# Designing a nanobody against a NifU family protein

The target is a SUF system NifU family Fe-S cluster assembly protein from the Microgenomates group, or possibly one domain of it.

Target sequence: MLDRVYKDFLLDHYRNPRNNGHLKKKTHSASLYNAMCGDRIHLEILLSDDTVQDASFTGEGCVISTASASLLTSFIKNKKISELNNLTRKSMIDLVGIEVSPGRIKCLLLPYEALKKALE

Starting nanobody: QVQLVETGGGLVQPGGSLKLSCAASGSTFLINVMGWYRQAPGKQRELVATMIGVDGTYSEDSVKGRFTISRDNAKNTVYLQMNSLKPEDTAVYYCNAADNVRGRDQYWGQGTQVTVSS

Co-folded model of the target and the binder:
Amino acid sequence: MLDRVYKDFLLDHYRNPRNNGHLKKKTHSASLYNAMCGDRIHLEILLSDDTVQDASFTGEGCVISTASASLLTSFIKNKKISELNNLTRKSMIDLVGIEVSPGRIKCLLLPYEALKKALE
Amino acid sequence: QVQLVETGGGLVQPGGSLKLSCAASGSTFLINVMGWYRQAPGKQRELVATMIGVDGTYSEDSVKGRFTISRDNAKNTVYLQMNSLKPEDTAVYYCNAADNVRGRDQYWGQGTQVTVSS
């Protein structure tokens, strides 16, 4: 029951991605490209008082990378930068919550790697 | 380590309303599923309603339109508003929270009794 409900939730994030677009005001951004599958992401963040006030993304991606970006940008809003330091690759896999093949792991992690690059 | 504390159960007449609360404390950063199960005597525990991830919800068909789940993220609290209560809603209601990796029941509250009777 819960596994099916969670998969439907992920498909909704793919079909109706949250935060898809550009911020009116941003403080950090990064772009990454995955040459293996052609996926690309551009991530924008408004960071104020060490807190993520807003986040957005654009790009071309598969179901996994798009849903991952939608989830990640929604998850980090209102989080302090110190809380984001606890976000690891394992945490990102946990946030997406489905098993993926080794080749799909890079798709899943593309938004996370963009986040780490943006905050460097 | 996450602790869950339920409140709001009690005895109510058919057609009445109750609001359950579940407050989470401890290491709540990775909790992405938080909601309510119920268990009537002699029956299996069943999912009633849950918050999923950042913005998802689910409710079982038998409670849709009568029960509404909501969350106050500032308080790490999930609510179950139960309206138009029926005798068959009588059960112990358990708060449940889980991380995304398992999508499974990892943390449970002690349960709160809801009794719908004349």

The site is mostly helical. One part holds target Leu2, Asp3, Val5, Tyr6, Phe9 and His13, along with Arg18 from a loop. The other runs from target Leu71 to Gly97. The nanobody approaches with its binding loops, CDR1, CDR2 and CDR3.

Every structure and verdict here is a computer's forecast, with no experiment behind it. Each candidate is made from the incumbent, the best design so far, and compared with it. Mutations are always in the nanobody, which is numbered sequentially rather than by an antibody scheme.

## The CDR loops and the helical face

What does Gly53Asn do in CDR2?

Prediction: it greatly weakens binding. Binder Gly53 only grazes target Phe9, and with asparagine there is no reliable pose. So faint a contact does not explain the loss.

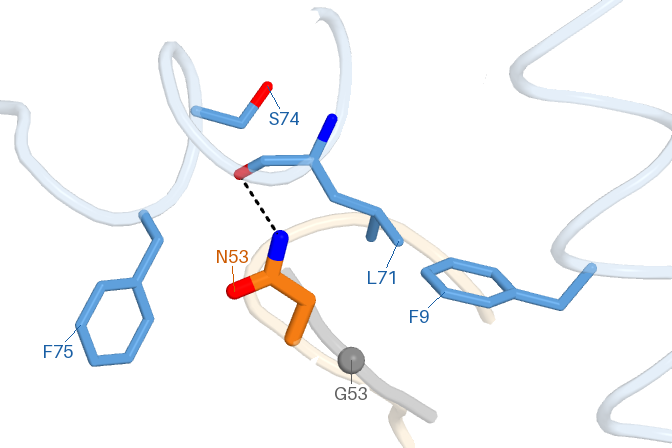
Gly53Asn near target Phe9, Leu71, Ser74 and Phe75, with old side chains gray, new ones orange and target residues blue. Only one of the repeated predictions is pictured each time, with dashes for its possible hydrogen bonds; the discussion ignores those that don't recur across predictions.

How about Phe29Leu and Leu30Arg in CDR1, with Asp55Gly in CDR2?

Prediction: a far poorer binder, with no dependable pose. In the incumbent, Phe29 rests on target Phe75, Lys79, Glu83 and Asn86, and Leu30 on target Ser91. Binder Asp55 hydrogen-bonds to target His13 and forms a salt bridge with target Arg18. Disturbing any of these could be costly.

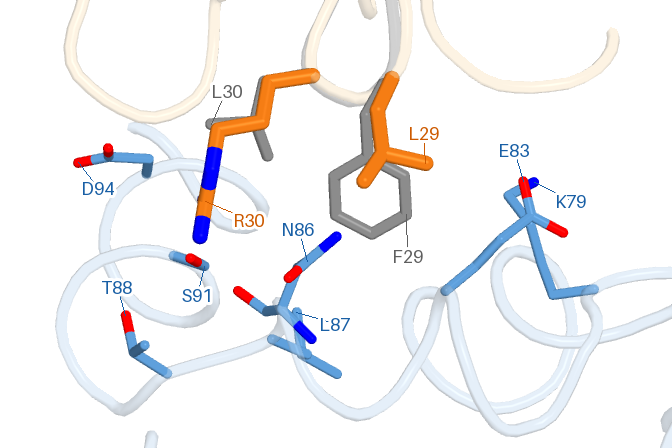
Phe29Leu and Leu30Arg, overlaid on the earlier pose, near target Lys79, Glu83, Asn86 and Ser91.

What follows from Ile52Leu in CDR2?

Prediction: binding strengthens, and this candidate becomes the incumbent. Both side chains pack against target Val5, Tyr6 and Phe9. With the partners unchanged, the likely difference is shape: leucine branches farther from the backbone and may fit this hydrophobic patch more comfortably.

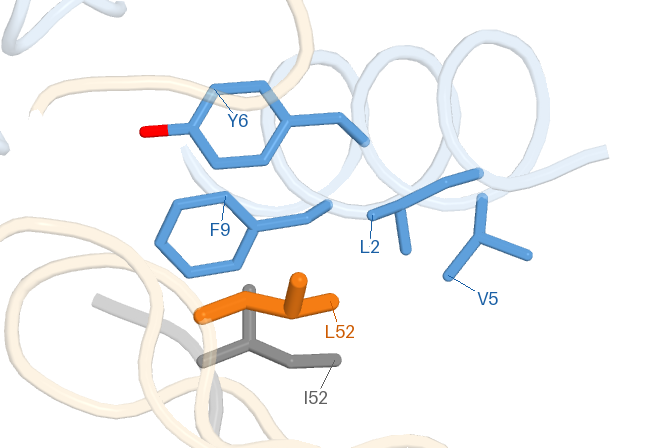
Ile52Leu beside target Val5, Tyr6 and Phe9.

What if Leu52Ile and Gly53Asn join Asp99Leu in CDR3?

Prediction: binding is about level, so the incumbent stays. Binder Leu99 packs on target Ser91, Asp94 and Leu95, removing a like-charge pairing with Asp94. However, Ile52 keeps only target Phe9, Asn53 merely brushes target His13 and Ser74, and binder Val54 loses its packing. Gains and losses may cancel, but Asn53 is evidently tolerated in this setting.

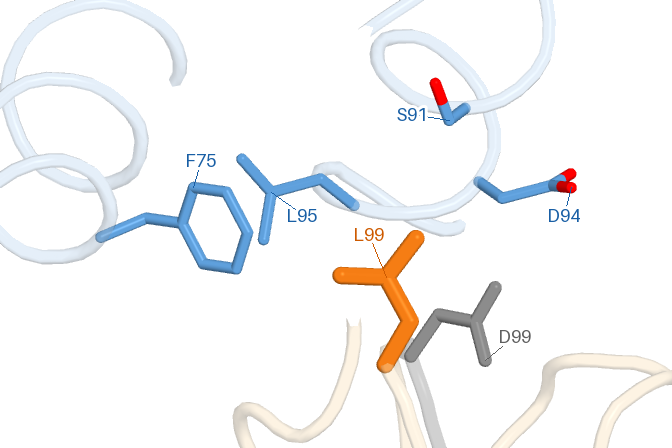
Asp99Leu near target Ser91, Asp94 and Leu95, with the old binder overlaid on the new pose.

How does Leu30His fare with Leu52Ile and CDR2's Gly56Val?

Prediction: much weaker binding, and no credible pose. The mutations alter the contact with target Ser91, undo the leucine gain at 52, and add bulk where binder Gly56 skims target Phe9. Their effects cannot be separated.

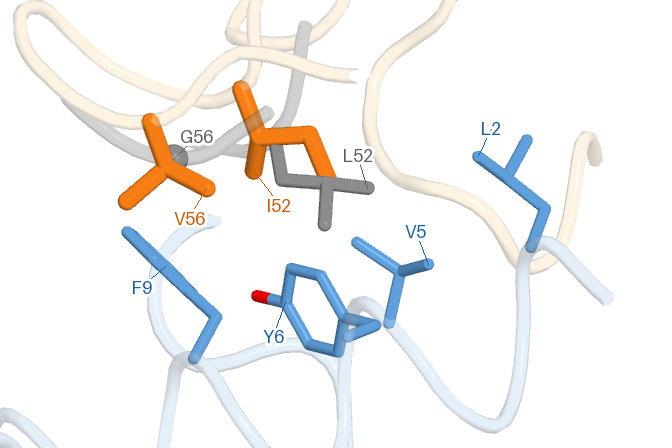
Leu52Ile and Gly56Val near target Val5, Tyr6 and Phe9.

What about Leu30Phe, Asp55Gln and CDR3's Asn100His?

Prediction: this is a much poorer binder, lacking a trustworthy pose. Glutamine has no charge for the salt bridge to target Arg18, and histidine replaces a hydrogen-bond partner of target Asp94. Either may matter, and the effect of Phe30 near target Ser91 cannot be read separately.

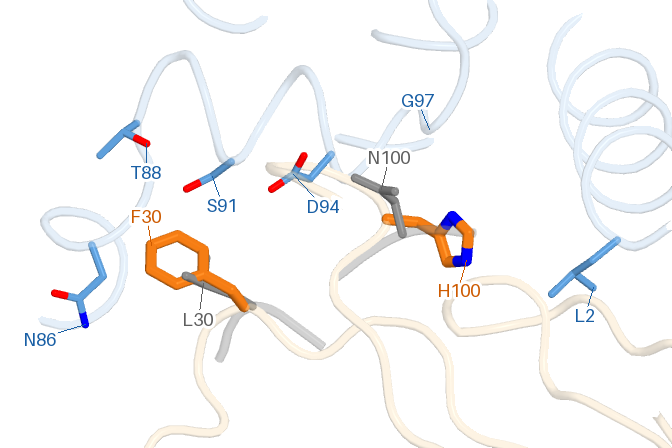
Asn100His and Leu30Phe, overlaid on the earlier pose, near target Ser91 and Asp94.

What comes of CDR1's Val33Ile with Leu52Ile and Asn100Ser?

Prediction: binding weakens. Binder Ile33 still meets target Leu2 and Tyr6, and Ile52 keeps leucine's partners. The shorter Ser100 loses the hydrogen bond to target Asp94. That loss may contribute, although returning to isoleucine at 52 could be enough.

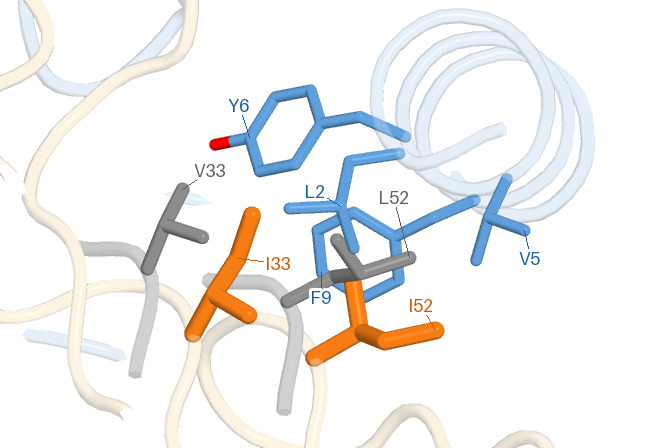
Leu52Ile and Val33Ile against target Leu2, Val5, Tyr6 and Phe9.

## CDR2 and its neighbors

What is the effect of Tyr58Lys?

Prediction: binding falls sharply, with no convincing pose. Binder Tyr58, in CDR2, lies against target Val5. A flexible, charged lysine is probably a poor substitute for a broad ring on that nonpolar surface.

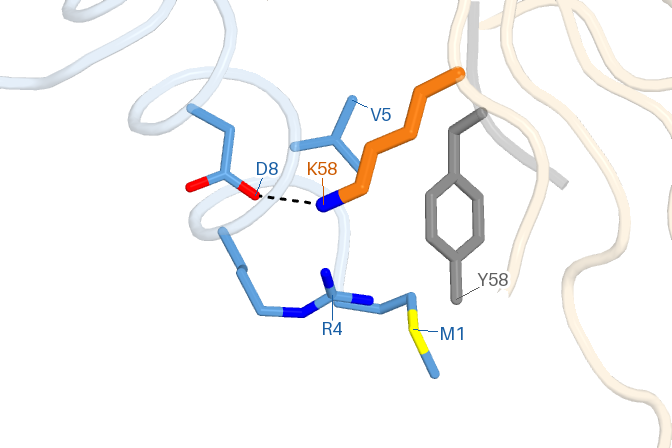
Tyr58Lys near target Arg4, Val5 and Asp8.

And Val54Arg, also in CDR2?

Prediction: a far weaker binder that finds no reliable pose. Binder Val54 nestles against target Ser74 and Phe75, a spot that seems to suit a compact side chain better than a long, charged one.

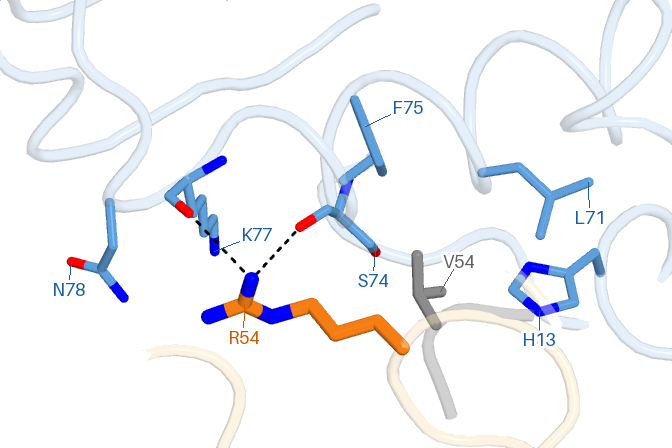
Val54Arg near target Leu71, Ser74 and Phe75.

What happens with Leu30Ser and Asn32Asp in CDR1, plus Arg102Asn in CDR3?

Prediction: binding is greatly weakened, and the pose is unresolved. Binder Asn32 hydrogen-bonds to the backbone of target Asp94 and packs on target Leu95, so aspartate would put negative charge near an acid. The candidate also shrinks the side chain on target Ser91 and gives up Arg102's salt bridge to target Asp3. No single cause is isolated.

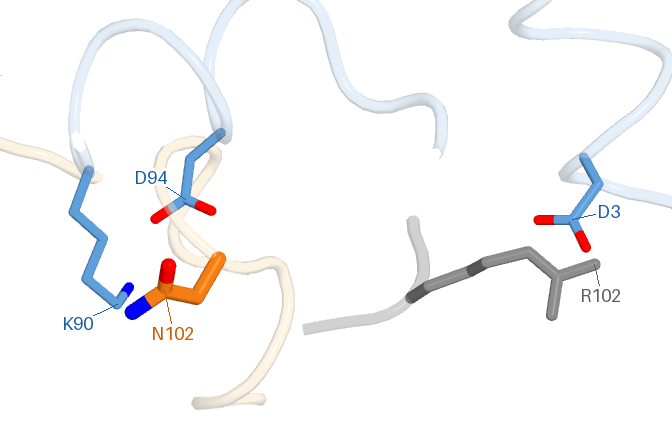
Arg102Asn, overlaid on the earlier pose, near target Asp3, Lys90 and Asp94.

What does Gly56Ile do alone?

Prediction: it makes a far poorer binder, without a dependable pose. Binder Gly56 hardly touches target Phe9, so little packing is at stake. The loop may instead need glycine's small size or backbone freedom, which would also fit the Gly56Val candidate.

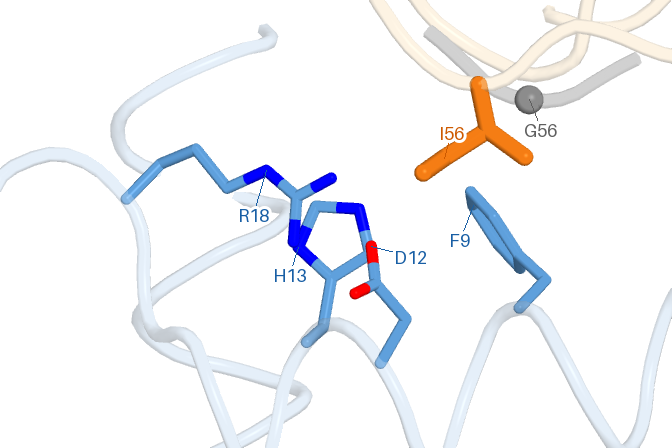
Gly56Ile near target Phe9, Asp12, His13 and Arg18.

How do Asp55Arg, Gly56Ala and Asn100Ile work together?

Prediction: much weaker binding, with no settled pose. Binder Arg55 would face target Arg18 with a like charge, Ala56 restricts the loop, and the Ile100 side chain cannot hydrogen-bond to target Asp94. Each is a plausible contributor.

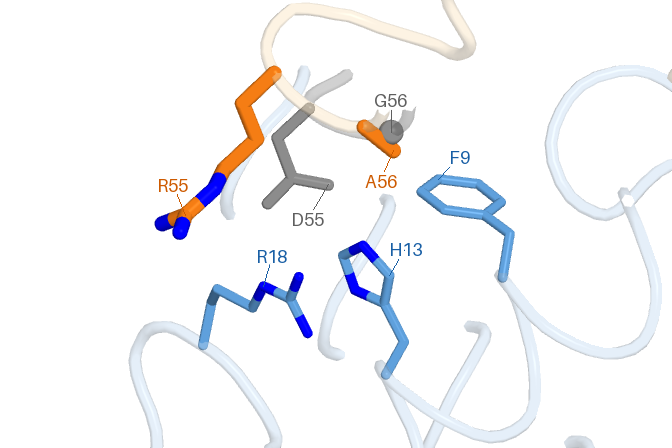
Asp55Arg and Gly56Ala, overlaid on the earlier pose, near target Phe9, His13 and Arg18.

What about Thr50Asn, at the start of CDR2?

Prediction: binding weakens greatly. Old and new residues alike only brush target Leu2. Elsewhere, binder Phe29 loses target Lys79, and Asn100 trades its hydrogen bond to target Asp94 for packing on Gly97. These changes hardly explain so large a drop; threonine may help support the loop.

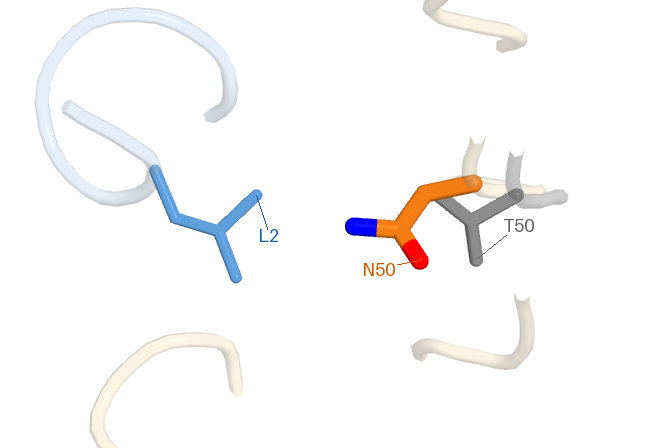
Thr50Asn beside target Leu2.

What results from Phe29Thr, Val54Leu and Tyr58Leu?

Prediction: a much poorer binder, for which no credible pose emerges. Threonine is unlikely to match Phe29's reach across target Phe75, Lys79, Glu83, Asn86 and Leu87. Leu54 adds bulk at target Ser74 and Phe75, while Leu58 removes the ring over target Val5. The blame cannot be divided.

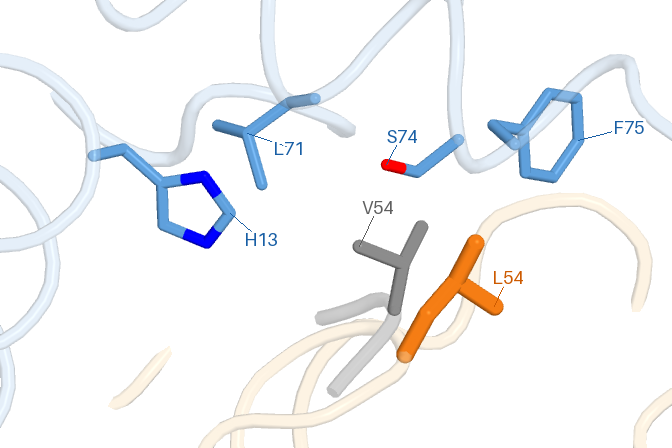
Val54Leu near target Leu71, Ser74 and Phe75.

## CDR3 and the rest of the interface

What does Gly53Asn do alongside Asp99Val and Arg104Pro in CDR3?

Prediction: this is a better binder, and all three mutations are carried forward. Where glycine barely made contact, binder Asn53 hydrogen-bonds to target Tyr6 and the backbone of Leu95, and packs on Phe9 and Leu71. Binder Val99 replaces like-charge repulsion with packing on target Asp94, which Pro104 only grazes. Binder Asn32 and Asn100 lose their hydrogen bonds to that residue.

Context evidently matters for Asn53. Both candidates that tolerate it have a nonpolar residue at 99, although no mutation here can take sole credit.

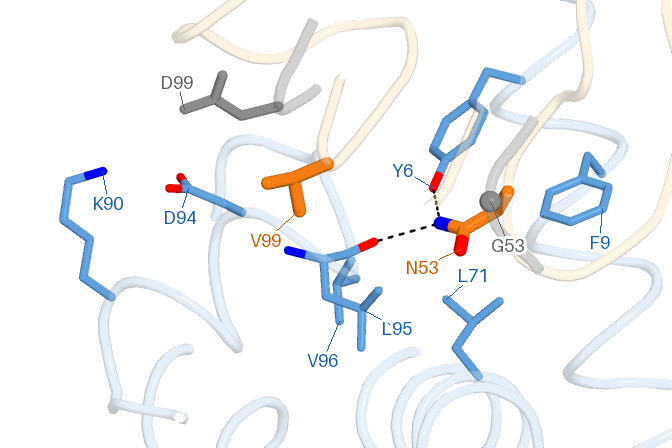
Gly53Asn and Asp99Val among target Tyr6, Phe9, Leu71, Asp94 and Leu95.

How about Leu30Phe with Arg102Leu and Asp105Glu in CDR3?

Prediction: binding strengthens, making this the incumbent. Binder Phe30 packs on target Asn86 and Ser91, where leucine's contacts had become faint. Leu102 gives up the salt bridge to target Asp3 and a hydrogen bond to the Gly97 backbone, but packs on target Leu2, Asp3 and Tyr6. Glu105 makes no steady contact, ending another like-charge pairing with target Asp94. Together, fuller packing and less repulsion seem to outweigh the lost bonds.

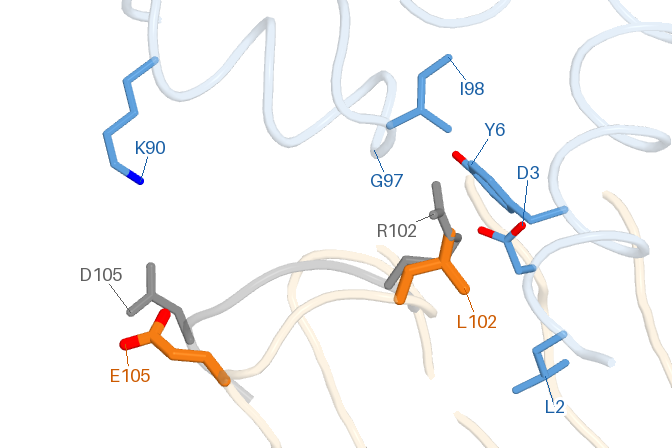
Arg102Leu and Asp105Glu near target Leu2, Asp3, Tyr6 and Gly97.

What happens with Phe30Gly, Leu52Ile and Leu102Arg?

Prediction: a far poorer binder. Gly30 loses the packing on target Asn86 and Ser91, and Ile52 exchanges target Val5 for Tyr6. Arg102 regains the salt bridge to target Asp3 but loses leucine's packing. Binder Asn53 also loses its hydrogen bonds, so the damage appears to spread beyond the mutated positions.

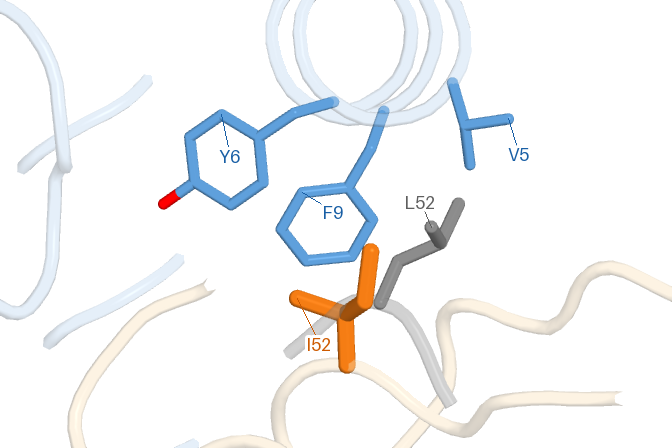
Leu52Ile against target Val5, Tyr6 and Phe9.

What about Leu52Phe with Val101Ile and Leu102Ala in CDR3?

Prediction: binding drops steeply. Binder Phe52 adds target Tyr6 to its partners, and Ile101 keeps target Leu2 and Tyr6 while gaining a backbone hydrogen bond to Gly97. But Ala102 has no steady contact, the pose shifts, and binder Phe29 loses target Lys79, Glu83 and Asn86. The local gains apparently cannot offset these losses.

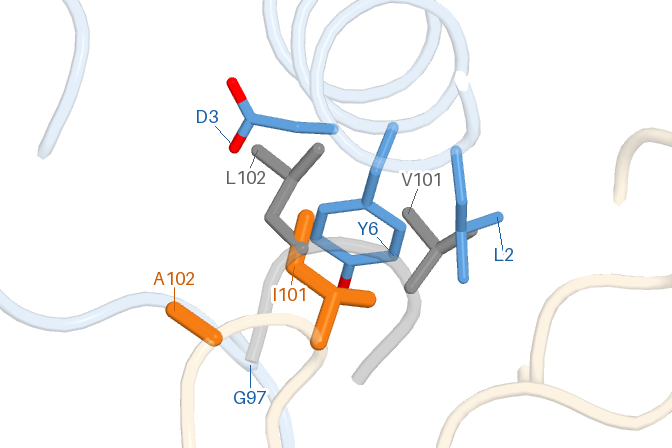
Val101Ile and Leu102Ala near target Leu2, Asp3, Tyr6 and Gly97, with the old binder overlaid on the new pose.

What do Leu52Val, Asp55Tyr and Tyr58His do to CDR2?

Prediction: they greatly weaken binding, leaving no reliable pose. Valine offers less reach toward target Val5 and Phe9, tyrosine cannot form the salt bridge to target Arg18, and histidine puts a smaller, more polar ring by target Val5. All three may contribute.

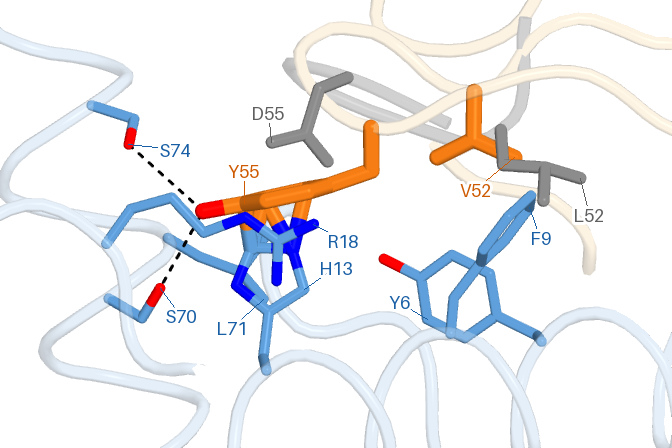
Asp55Tyr and Leu52Val near target Tyr6, Phe9, His13 and Arg18.

## What this target wants

The best design carries Leu30Phe, Ile52Leu, Gly53Asn, Asp99Val, Arg102Leu, Arg104Pro and Asp105Glu. It is a far better predicted binder than the start, with a confidently modelled interface.

Final nanobody: QVQLVETGGGLVQPGGSLKLSCAASGSTFFINVMGWYRQAPGKQRELVATMLNVDGTYSEDSVKGRFTISRDNAKNTVYLQMNSLKPEDTAVYYCNAAVNVLGPEQYWGQGTQVTVSS

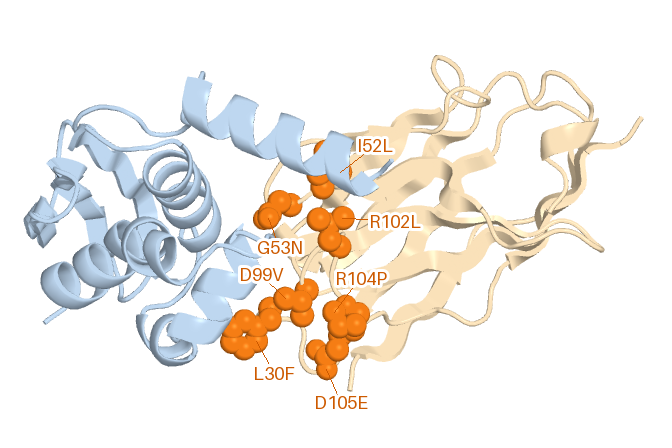
The final complex, with the target pale blue, the binder pale orange and side chains that differ from the start as orange spheres.

The predictions favor nonpolar cover for target Leu2, Val5, Tyr6 and Phe9, supplied by binder Leu52, Tyr58, Val101 and Leu102. Across the site, they favor rings at binder positions 29 and 30, spanning target Phe75 to Ser91, and a compact Val54 against target Ser74 and Phe75.

The favored polar contacts are binder Asp55 with target His13 and Arg18, and binder Asn53 with target Tyr6 and the Leu95 backbone. Asn53 appears to need suitable company, such as a nonpolar residue at 99 facing target Asp94. Of the improvements, only Leu52 is tested alone, and Asp55 is never replaced alone.

The predictions argue against long positive side chains at binder positions 54 and 58, against replacing Gly56 or Thr50 despite their faint contacts, and, more tentatively, against losing the charge at 55 or placing acids near target Asp94.